The target is arsenate reductase (glutaredoxin) from Bacteroidota.

Target sequence: MITIYHNNRCSKSRSGLEIVENSGKPFEVKKYLEDVPSEEELKNIISLLKIEPIELVRKNEVIWKENYKGKVLSDAEIISAMIQNPKLIERPIVVNGNQAIIGRPQEKILEIL

Starting antibody Fv, numbered sequentially along each chain: VH: DVQLQESGPGLVKPSQSLSLTCSVTGYSIDRVALWNWIRQFPGNKLEWMGYIMNNGAASYNPSLKNRVSITRDTSKNQFFLKLNSVTAEDTARYYCTRLYSVDLYWGQGTLVTVSA VL: DIVMTQSQKFMSTSVGDRVSITCKASQNDDTDVAWYQQKPGQSPKLLIYSTSDRHTGVPDRFTGSGSGTDFTLTINNMKSEDLADYFCQQGFIPSGTFGAGTKLELK

Computed backbone of the complex, before any changes:
Amino acid sequence: MITIYHNNRCSKSRSGLEIVENSGKPFEVKKYLEDVPSEEELKNIISLLKIEPIELVRKNEVIWKENYKGKVLSDAEIISAMIQNPKLIERPIVVNGNQAIIGRPQEKILEIL
Amino acid sequence: DVQLQESGPGLVKPSQSLSLTCSVTGYSIDRVALWNWIRQFPGNKLEWMGYIMNNGAASYNPSLKNRVSITRDTSKNQFFLKLNSVTAEDTARYYCTRLYSVDLYWGQGTLVTVSA
Amino acid sequence: DIVMTQSQKFMSTSVGDRVSITCKASQNDDTDVAWYQQKPGQSPKLLIYSTSDRHTGVPDRFTGSGSGTDFTLTINNMKSEDLADYFCQQGFIPSGTFGAGTKLELK
């Protein structure tokens, strides 16, 4: 079962969704800006991605620059920031079973299909 | 070790259809990848035309989608470009490519001239 | 419909120079860029994807940078083998539009 965490206003996210749609495999779309992942869900995504939490943050967002940039933050604080401000979450994220990938470039999604 | 080779007529008359074949060796076109056609105009401008996936699903450049079709023959390990209603502006070097993740393989390209 | 503009069609340079090739997107659609090198008689070769990530086998003298609408490919310590055409592309997806290219020439 494939899940794509999607933002329709983002061209990379739309291109990733196209690849998932064209795969012909069953999938679901999670609009993470409207249905924000729980702390547990986000931790699991980060674990599957095999990255540090800071690597999932969109650091050029105004919210990040104004409230978090330059501070020493724990992993828990970074995760909390993304949950409280879901625009901070990098997209698209594709999860397929025990594998996950950030679709940047979107063709990387092919690695886990 | 993947190799792609374009083939087809080098000269096509206006209003007719351009048909090209990409022959693939060293990798099955049934395996997960995007199989693309990209063309390069005189003056070096590059344009993506479309892709076909390993499952036969295709996606096309919106500027071309009423004229272009991409198909495949898995038994020959080939995929094809058809471009309808060509004009002199379709004169270009046509490339087929295989894209998987960040691994991008290009054919050598074949020049197609559209001239009366 | 994003237009990728490489305002410099030609650039004169010398071996050993630091060269910067620019690419500007017509709007900020939260997209990154890829960079390609093409030598005469050859197909394009991917250098950089995701704005700054070097493709396998690309020397570290090639660096990509930029954000928003302004992107740059930099060649540090230019070598004669780097004389080629360079193209940017909106994202690395095949559907991304390409710039018209910048040709590096010797002075």

Every structure and binding outcome here comes from computation, and none has been measured.

As a result of heavy Ser59Glu, predicted affinity decreases sharply. In the parent, the starting design, this CDR-H2 serine hydrogen-bonds to the target's Glu18. The variant cannot be placed reliably on the target, but a likely explanation is that a longer, negative side chain now faces another carboxylate.

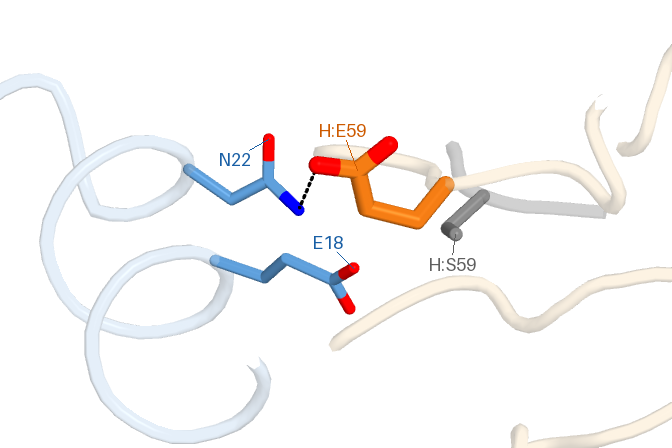
Heavy Ser59Glu with target Glu18 and Asn22, showing the old side chain in gray, the new one in orange and target residues in blue. In every panel, a dashed line is a polar contact in that particular model; only those that persist from model to model count as bonds in the text.

A quick look at light Asp30Tyr suggests that it hurts predicted binding badly. The CDR-L1 aspartate forms salt bridges with Arg58, Arg91 and Arg104, all in target loops. Again the modelled pose is uncertain. A bulky, neutral ring is presumably a poor substitute for a compact anion among arginines.

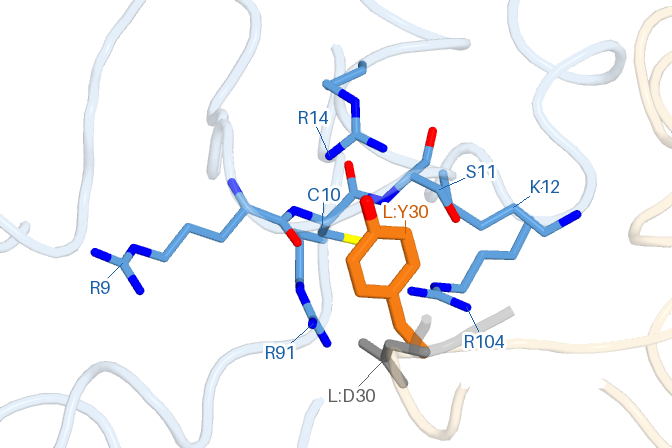
Light Asp30Tyr laid onto the parent's pose, with nearby target residues including Lys12, Arg91 and Arg104.

Heavy Tyr100Phe seems to leave predicted affinity intact. Either ring at this CDR-H3 position rests against the target's Leu110 and Glu111, so the hydroxyl appears dispensable. Light Asp29 loses a backbone hydrogen bond to target Ser11 at no evident cost. The parent is retained.

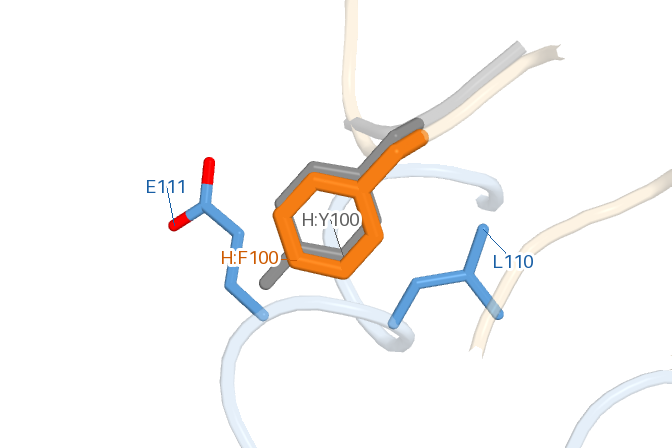
Heavy Tyr100Phe with target Leu110 and Glu111.

With light Pro94Ser, predicted affinity increases greatly. Proline in CDR-L3 merely lies against Glu107, near the start of a target helix, whereas serine hydrogen-bonds to it through both backbone and side chain. Serine supplies a hydroxyl and a backbone NH, both absent in proline, which plausibly explains the gain. This variant becomes the parent.

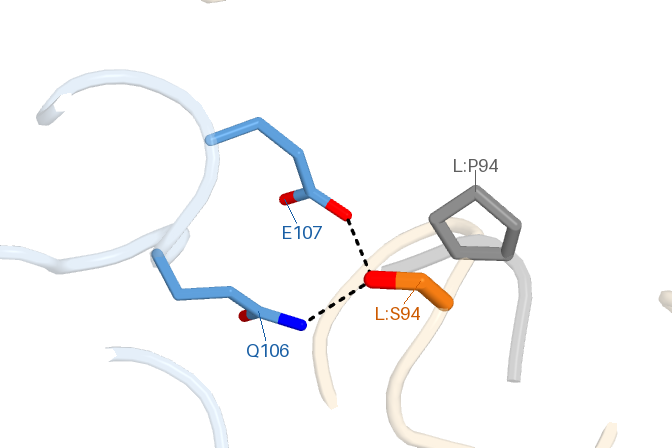
Light Pro94Ser with target Gln106 and Glu107.

Light Phe92Met looks harmful to predicted binding. The CDR-L3 phenylalanine covers the target's Pro105 and Glu107, while methionine reaches only Pro105. A broad, rigid ring probably fits this surface better than a flexible chain. Light Asp30 is no longer close to the like-charged target Glu90, but any relief is insufficient.

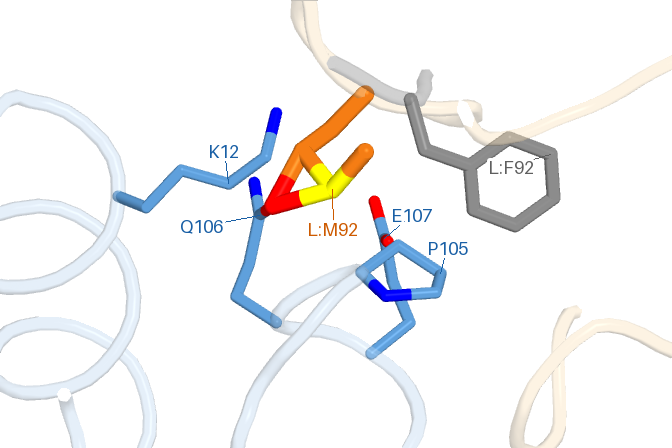
Light Phe92Met with target Lys12, Pro105, Gln106 and Glu107.

Light Asp30Gln seems to diminish predicted affinity. The salt bridges to the target's arginines disappear, and glutamine only grazes Lys12 and Arg104. Together with the tyrosine result, this suggests that the site needs negative charge, even with target Glu90 nearby.

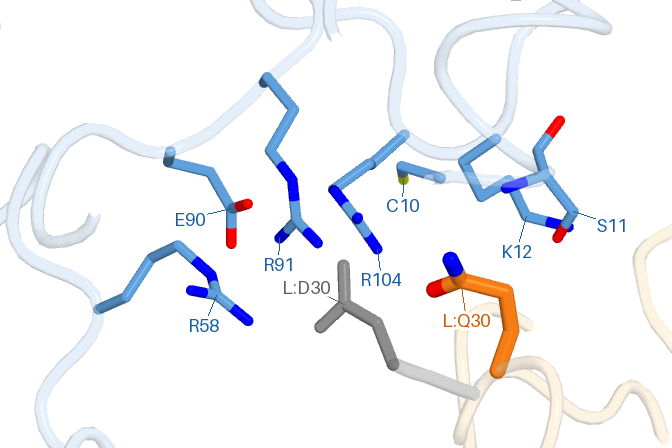
Light Asp30Gln with surrounding target residues including Arg58, Glu90, Arg91 and Arg104.

After light Ile93Leu, predicted affinity holds. In the parent this CDR-L3 residue makes only marginal contact with the target's Glu107, and leucine does the same. Moving the branch point apparently matters little here, and isoleucine stays.

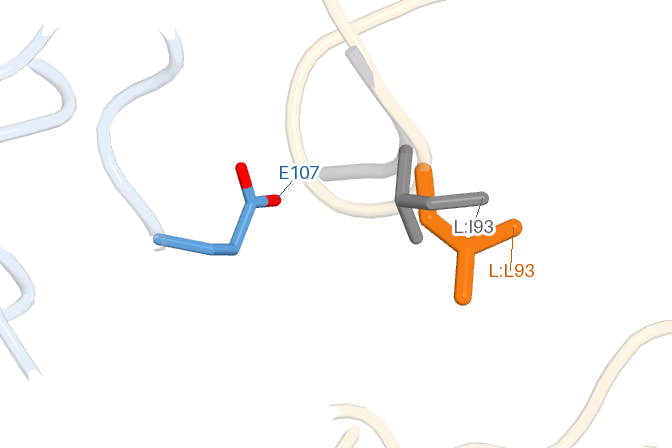
Light Ile93Leu with target Glu107.

Taken together, heavy Ala33Trp, heavy Leu34Tyr and light Asp29Ser appear to hurt predicted binding severely. In the parent's CDR-H1, Leu34 sits against target Leu110 and Ala33 just brushes it, while light Asp29 lightly contacts target Arg9 and Ser11. No dependable pose emerges for the variant. Adjacent large rings may crowd the heavy loop, but no single substitution can be blamed.

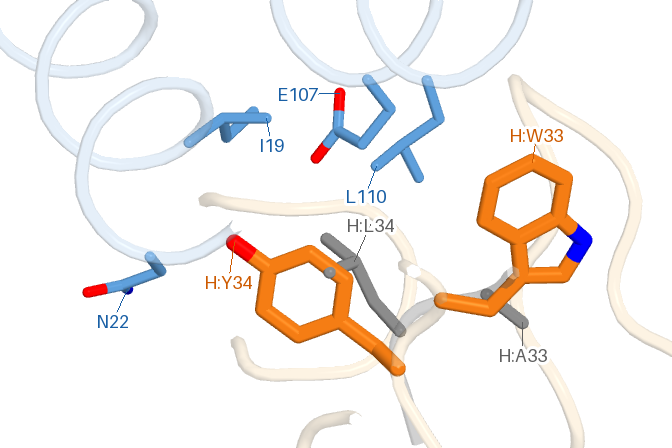
Heavy Ala33Trp and Leu34Tyr with target Ile19, Asn22, Glu107 and Leu110.

Heavy Ala33Tyr alone seems to lower predicted affinity. Tyrosine makes no more contact with target Leu110 than alanine does. Meanwhile, heavy Val32 shifts from Leu110 to Leu113, and heavy Asn55 loses its hydrogen bond to the backbone of target Ser23. The added bulk appears to displace neighbors without adding anything useful.

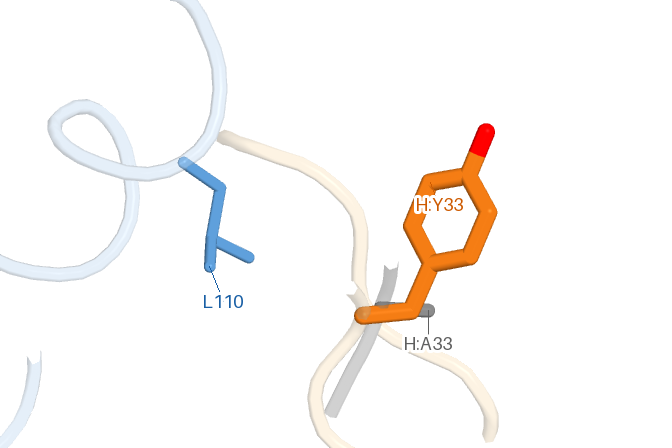
Heavy Ala33Tyr with target Leu110.

As a result of light Ser95His, predicted affinity increases. The CDR-L3 serine only skims the target's Ser15 and Gln106, but histidine lies against Glu18 and hydrogen-bonds to it. Heavy Tyr51 also gains a hydrogen bond to Glu18, and the light Ser94 backbone gains one to Gln106. A longer donor thus seems to let both chains engage the same helical glutamate. This variant is the new parent.

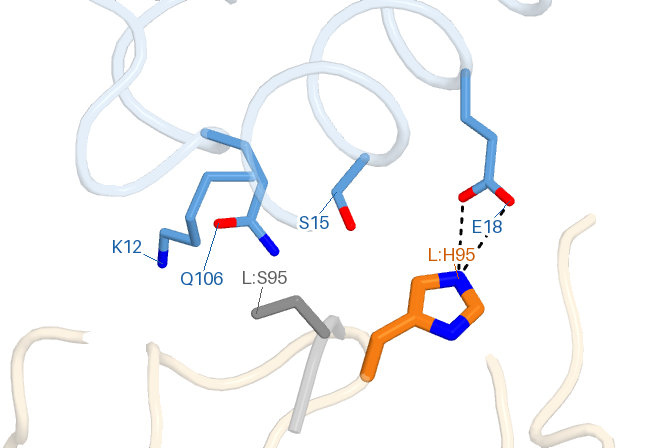
Light Ser95His with target Lys12, Ser15, Glu18 and Gln106.

Heavy Leu34Phe looks detrimental to predicted binding. The ring keeps leucine's contact with target Leu110 and extends to Ile19 and Glu107. However, heavy Tyr51 loses its bond to Glu18, heavy Met53 leaves Ser23, and heavy Tyr100 leaves Leu110. The larger residue probably gains its contacts at its neighbors' expense, so always examine the whole interface.

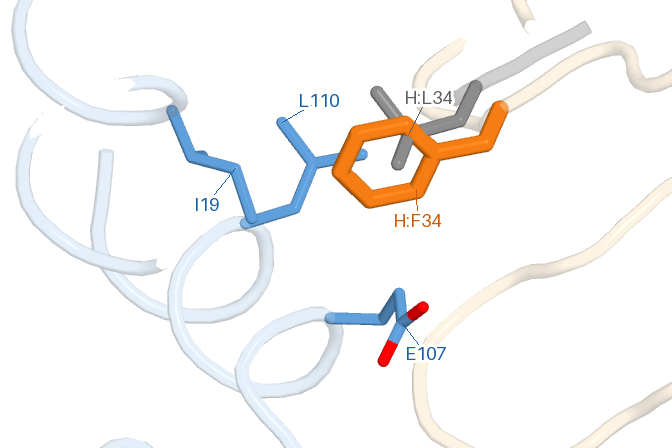
Heavy Leu34Phe with target Ile19, Glu107 and Leu110.

The combination of heavy Leu99Ile, Tyr100Arg and Ser101Asp seems to diminish predicted affinity. Isoleucine preserves the contact with target Glu107, but arginine leaves Glu111 and scarcely reaches Leu110. Aspartate replaces serine's hydrogen bond to Glu111 with a close approach of like charges. That repulsion is a reasonable suspect, although this variant does not isolate it.

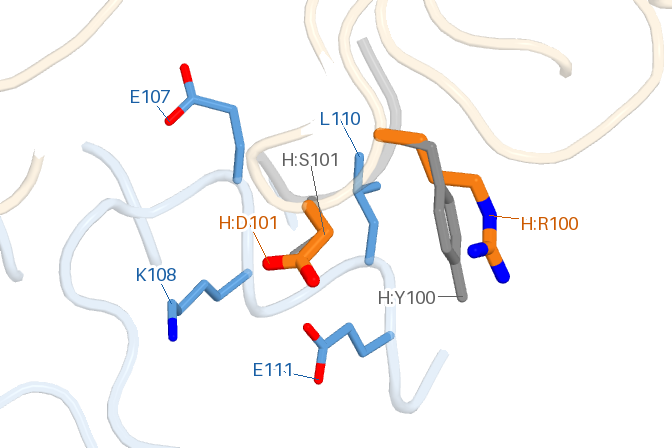
Heavy Tyr100Arg and Ser101Asp with target Glu107, Lys108, Leu110 and Glu111.

With heavy Tyr100Asp, predicted affinity holds, and the parent stays. Aspartate gives up the ring's packing against target Leu110 and Glu111, keeping only a faint contact with Leu110. That packing apparently contributes little, which makes its loss a less likely explanation for the preceding variant.

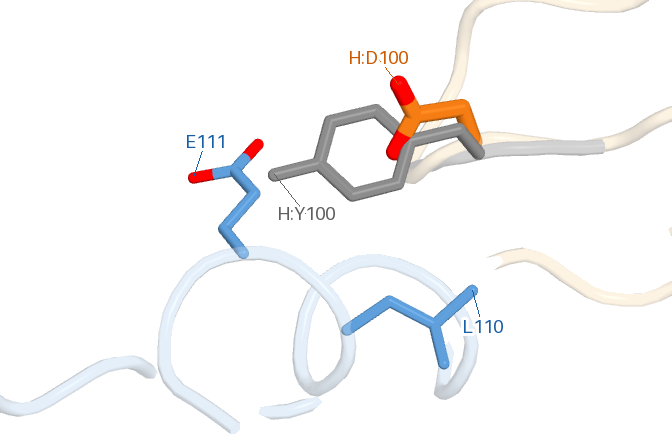
Heavy Tyr100Asp with target Leu110 and Glu111.

Heavy Tyr51Arg appears to hurt predicted binding greatly. The CDR-H2 tyrosine hydrogen-bonds to the target's Glu18 and Asn22, whereas arginine forms a salt bridge with Glu18 alone. Heavy Ser59 picks up Asn22, but heavy Tyr100 leaves Glu111, and light Asp30 and Ser50 lose hydrogen bonds to Arg104. Such distant losses suggest a shift in the whole pose that the new charge pair cannot repay.

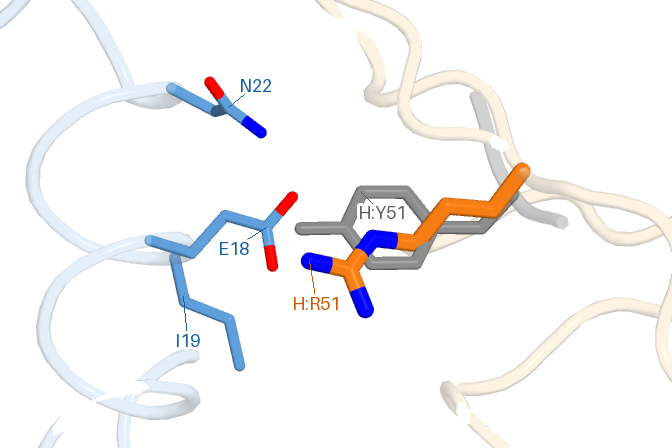
Heavy Tyr51Arg with target Glu18, Ile19 and Asn22.

The reversion light Ser94Pro seems to reduce predicted affinity. Serine's backbone and side-chain hydrogen bonds to target Gln106 and Glu107 give way to simple packing against Glu107. Light Asp32 gains a salt bridge to Lys12, while light Asp30 loses its backbone bond to Arg104. Serine's advantage therefore persists with light His95 present.

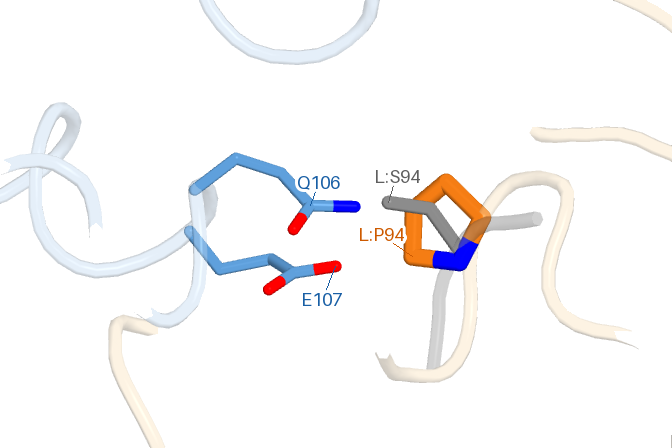
Light Ser94Pro with target Gln106 and Glu107.

As a result of light Ser94Gly, predicted affinity decreases steeply. Serine's bonds to target Gln106 and Glu107 vanish, and glycine makes no lasting contact. Hydrogen bonds from the light chain to Ser11 and Arg104 also go, although light Asp32 now pairs with Lys12 and light Ile93 meets Glu107. A backbone NH alone seems insufficient. Glycine lacks the hydroxyl, and its flexibility may loosen the loop.

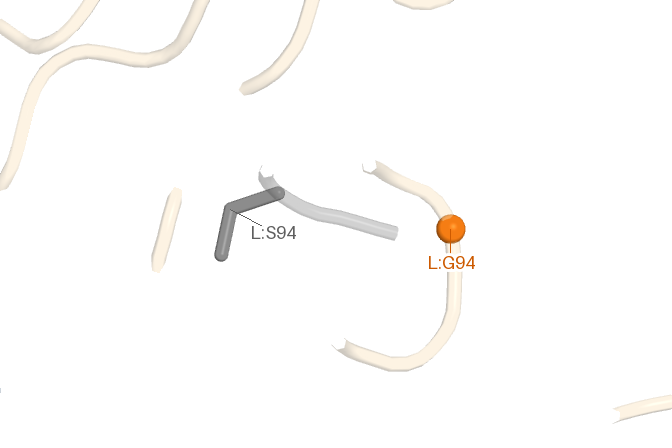
Light Ser94Gly, with the parent laid onto the variant's pose and no target residues drawn.

Heavy Arg31Lys, heavy Ala58Thr and light Asp53Glu together seem to help predicted binding. Heavy position 31 and light position 53 have no persistent target contact before or after, and heavy position 58 stays at the fringe of target Asn22. The contacts do not explain the gain, nor can it be assigned to one substitution. All three carry forward into the new parent.

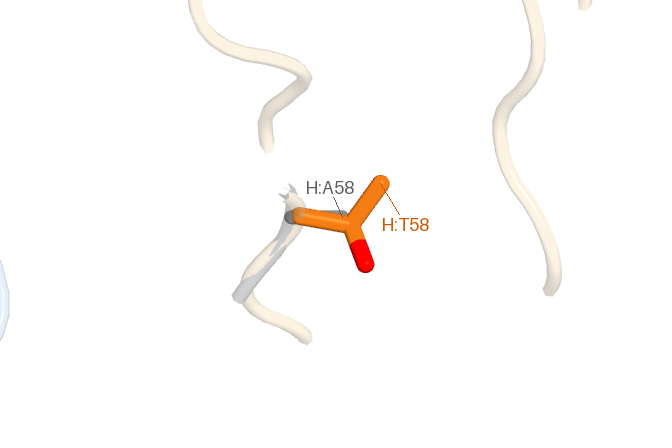
Heavy Ala58Thr, with no target residue near enough to draw.

Heavy Val32Ile seems to leave predicted affinity unchanged. The extra methylene lets this CDR-H1 residue reach target Leu113 as well as Leu110, but the added contact brings no clear benefit, and valine stays.

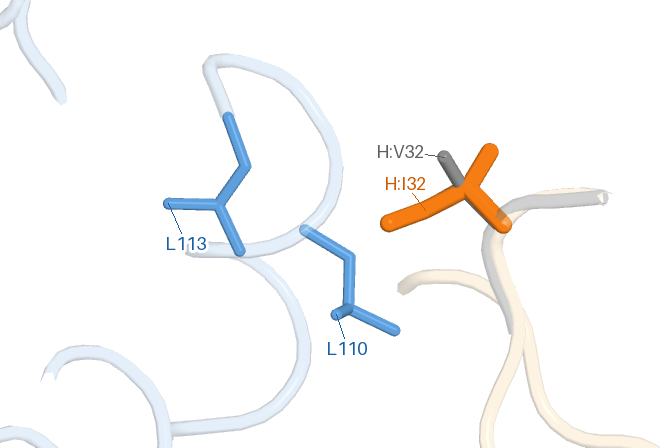
Heavy Val32Ile with target Leu110 and Leu113.

The best design is therefore the last parent, which carries heavy Arg31Lys and Ala58Thr with light Asp53Glu, Pro94Ser and Ser95His. It is predicted to bind far better than the starting design, with a confidently modelled interface.

Final sequence: VH: DVQLQESGPGLVKPSQSLSLTCSVTGYSIDKVALWNWIRQFPGNKLEWMGYIMNNGATSYNPSLKNRVSITRDTSKNQFFLKLNSVTAEDTARYYCTRLYSVDLYWGQGTLVTVSA VL: DIVMTQSQKFMSTSVGDRVSITCKASQNDDTDVAWYQQKPGQSPKLLIYSTSERHTGVPDRFTGSGSGTDFTLTINNMKSEDLADYFCQQGFISHGTFGAGTKLELK

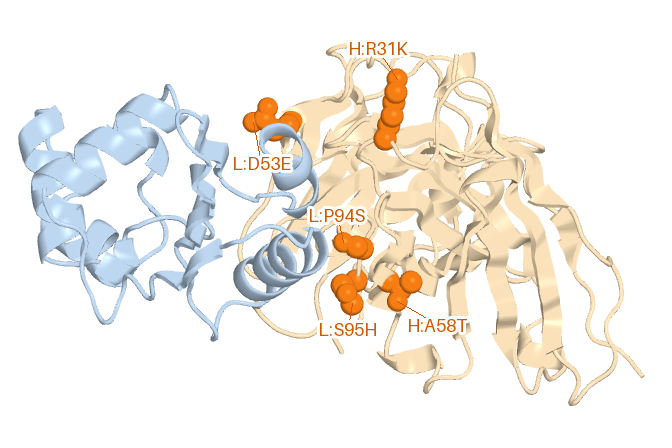
The final complex, with the target in pale blue, the binder in pale orange and side chains that differ from the start as orange spheres.

For this target, the predictions favor a compact negative charge at light position 30, facing Arg58, Arg91 and Arg104. They favor serine at light 94, bonding to Gln106 and Glu107, and an aromatic ring at light 92 over Pro105. Around the target's Glu18 they favor hydrogen-bond donors: histidine at light 95, serine at heavy 59, and tyrosine at heavy 51, which also reaches Asn22. Near Leu110, modest nonpolar residues at heavy 32 to 34 suffice. Heavy 100 tolerates phenylalanine or aspartate, and light 93 accepts leucine.

The predictions disfavor removing the charge at light 30, putting proline or glycine at light 94, adding rings at heavy 33 or 34, and trading heavy Tyr51 for arginine. They also argue against an acidic side chain at heavy 59, facing Glu18, and more tentatively at heavy 101, facing Glu111.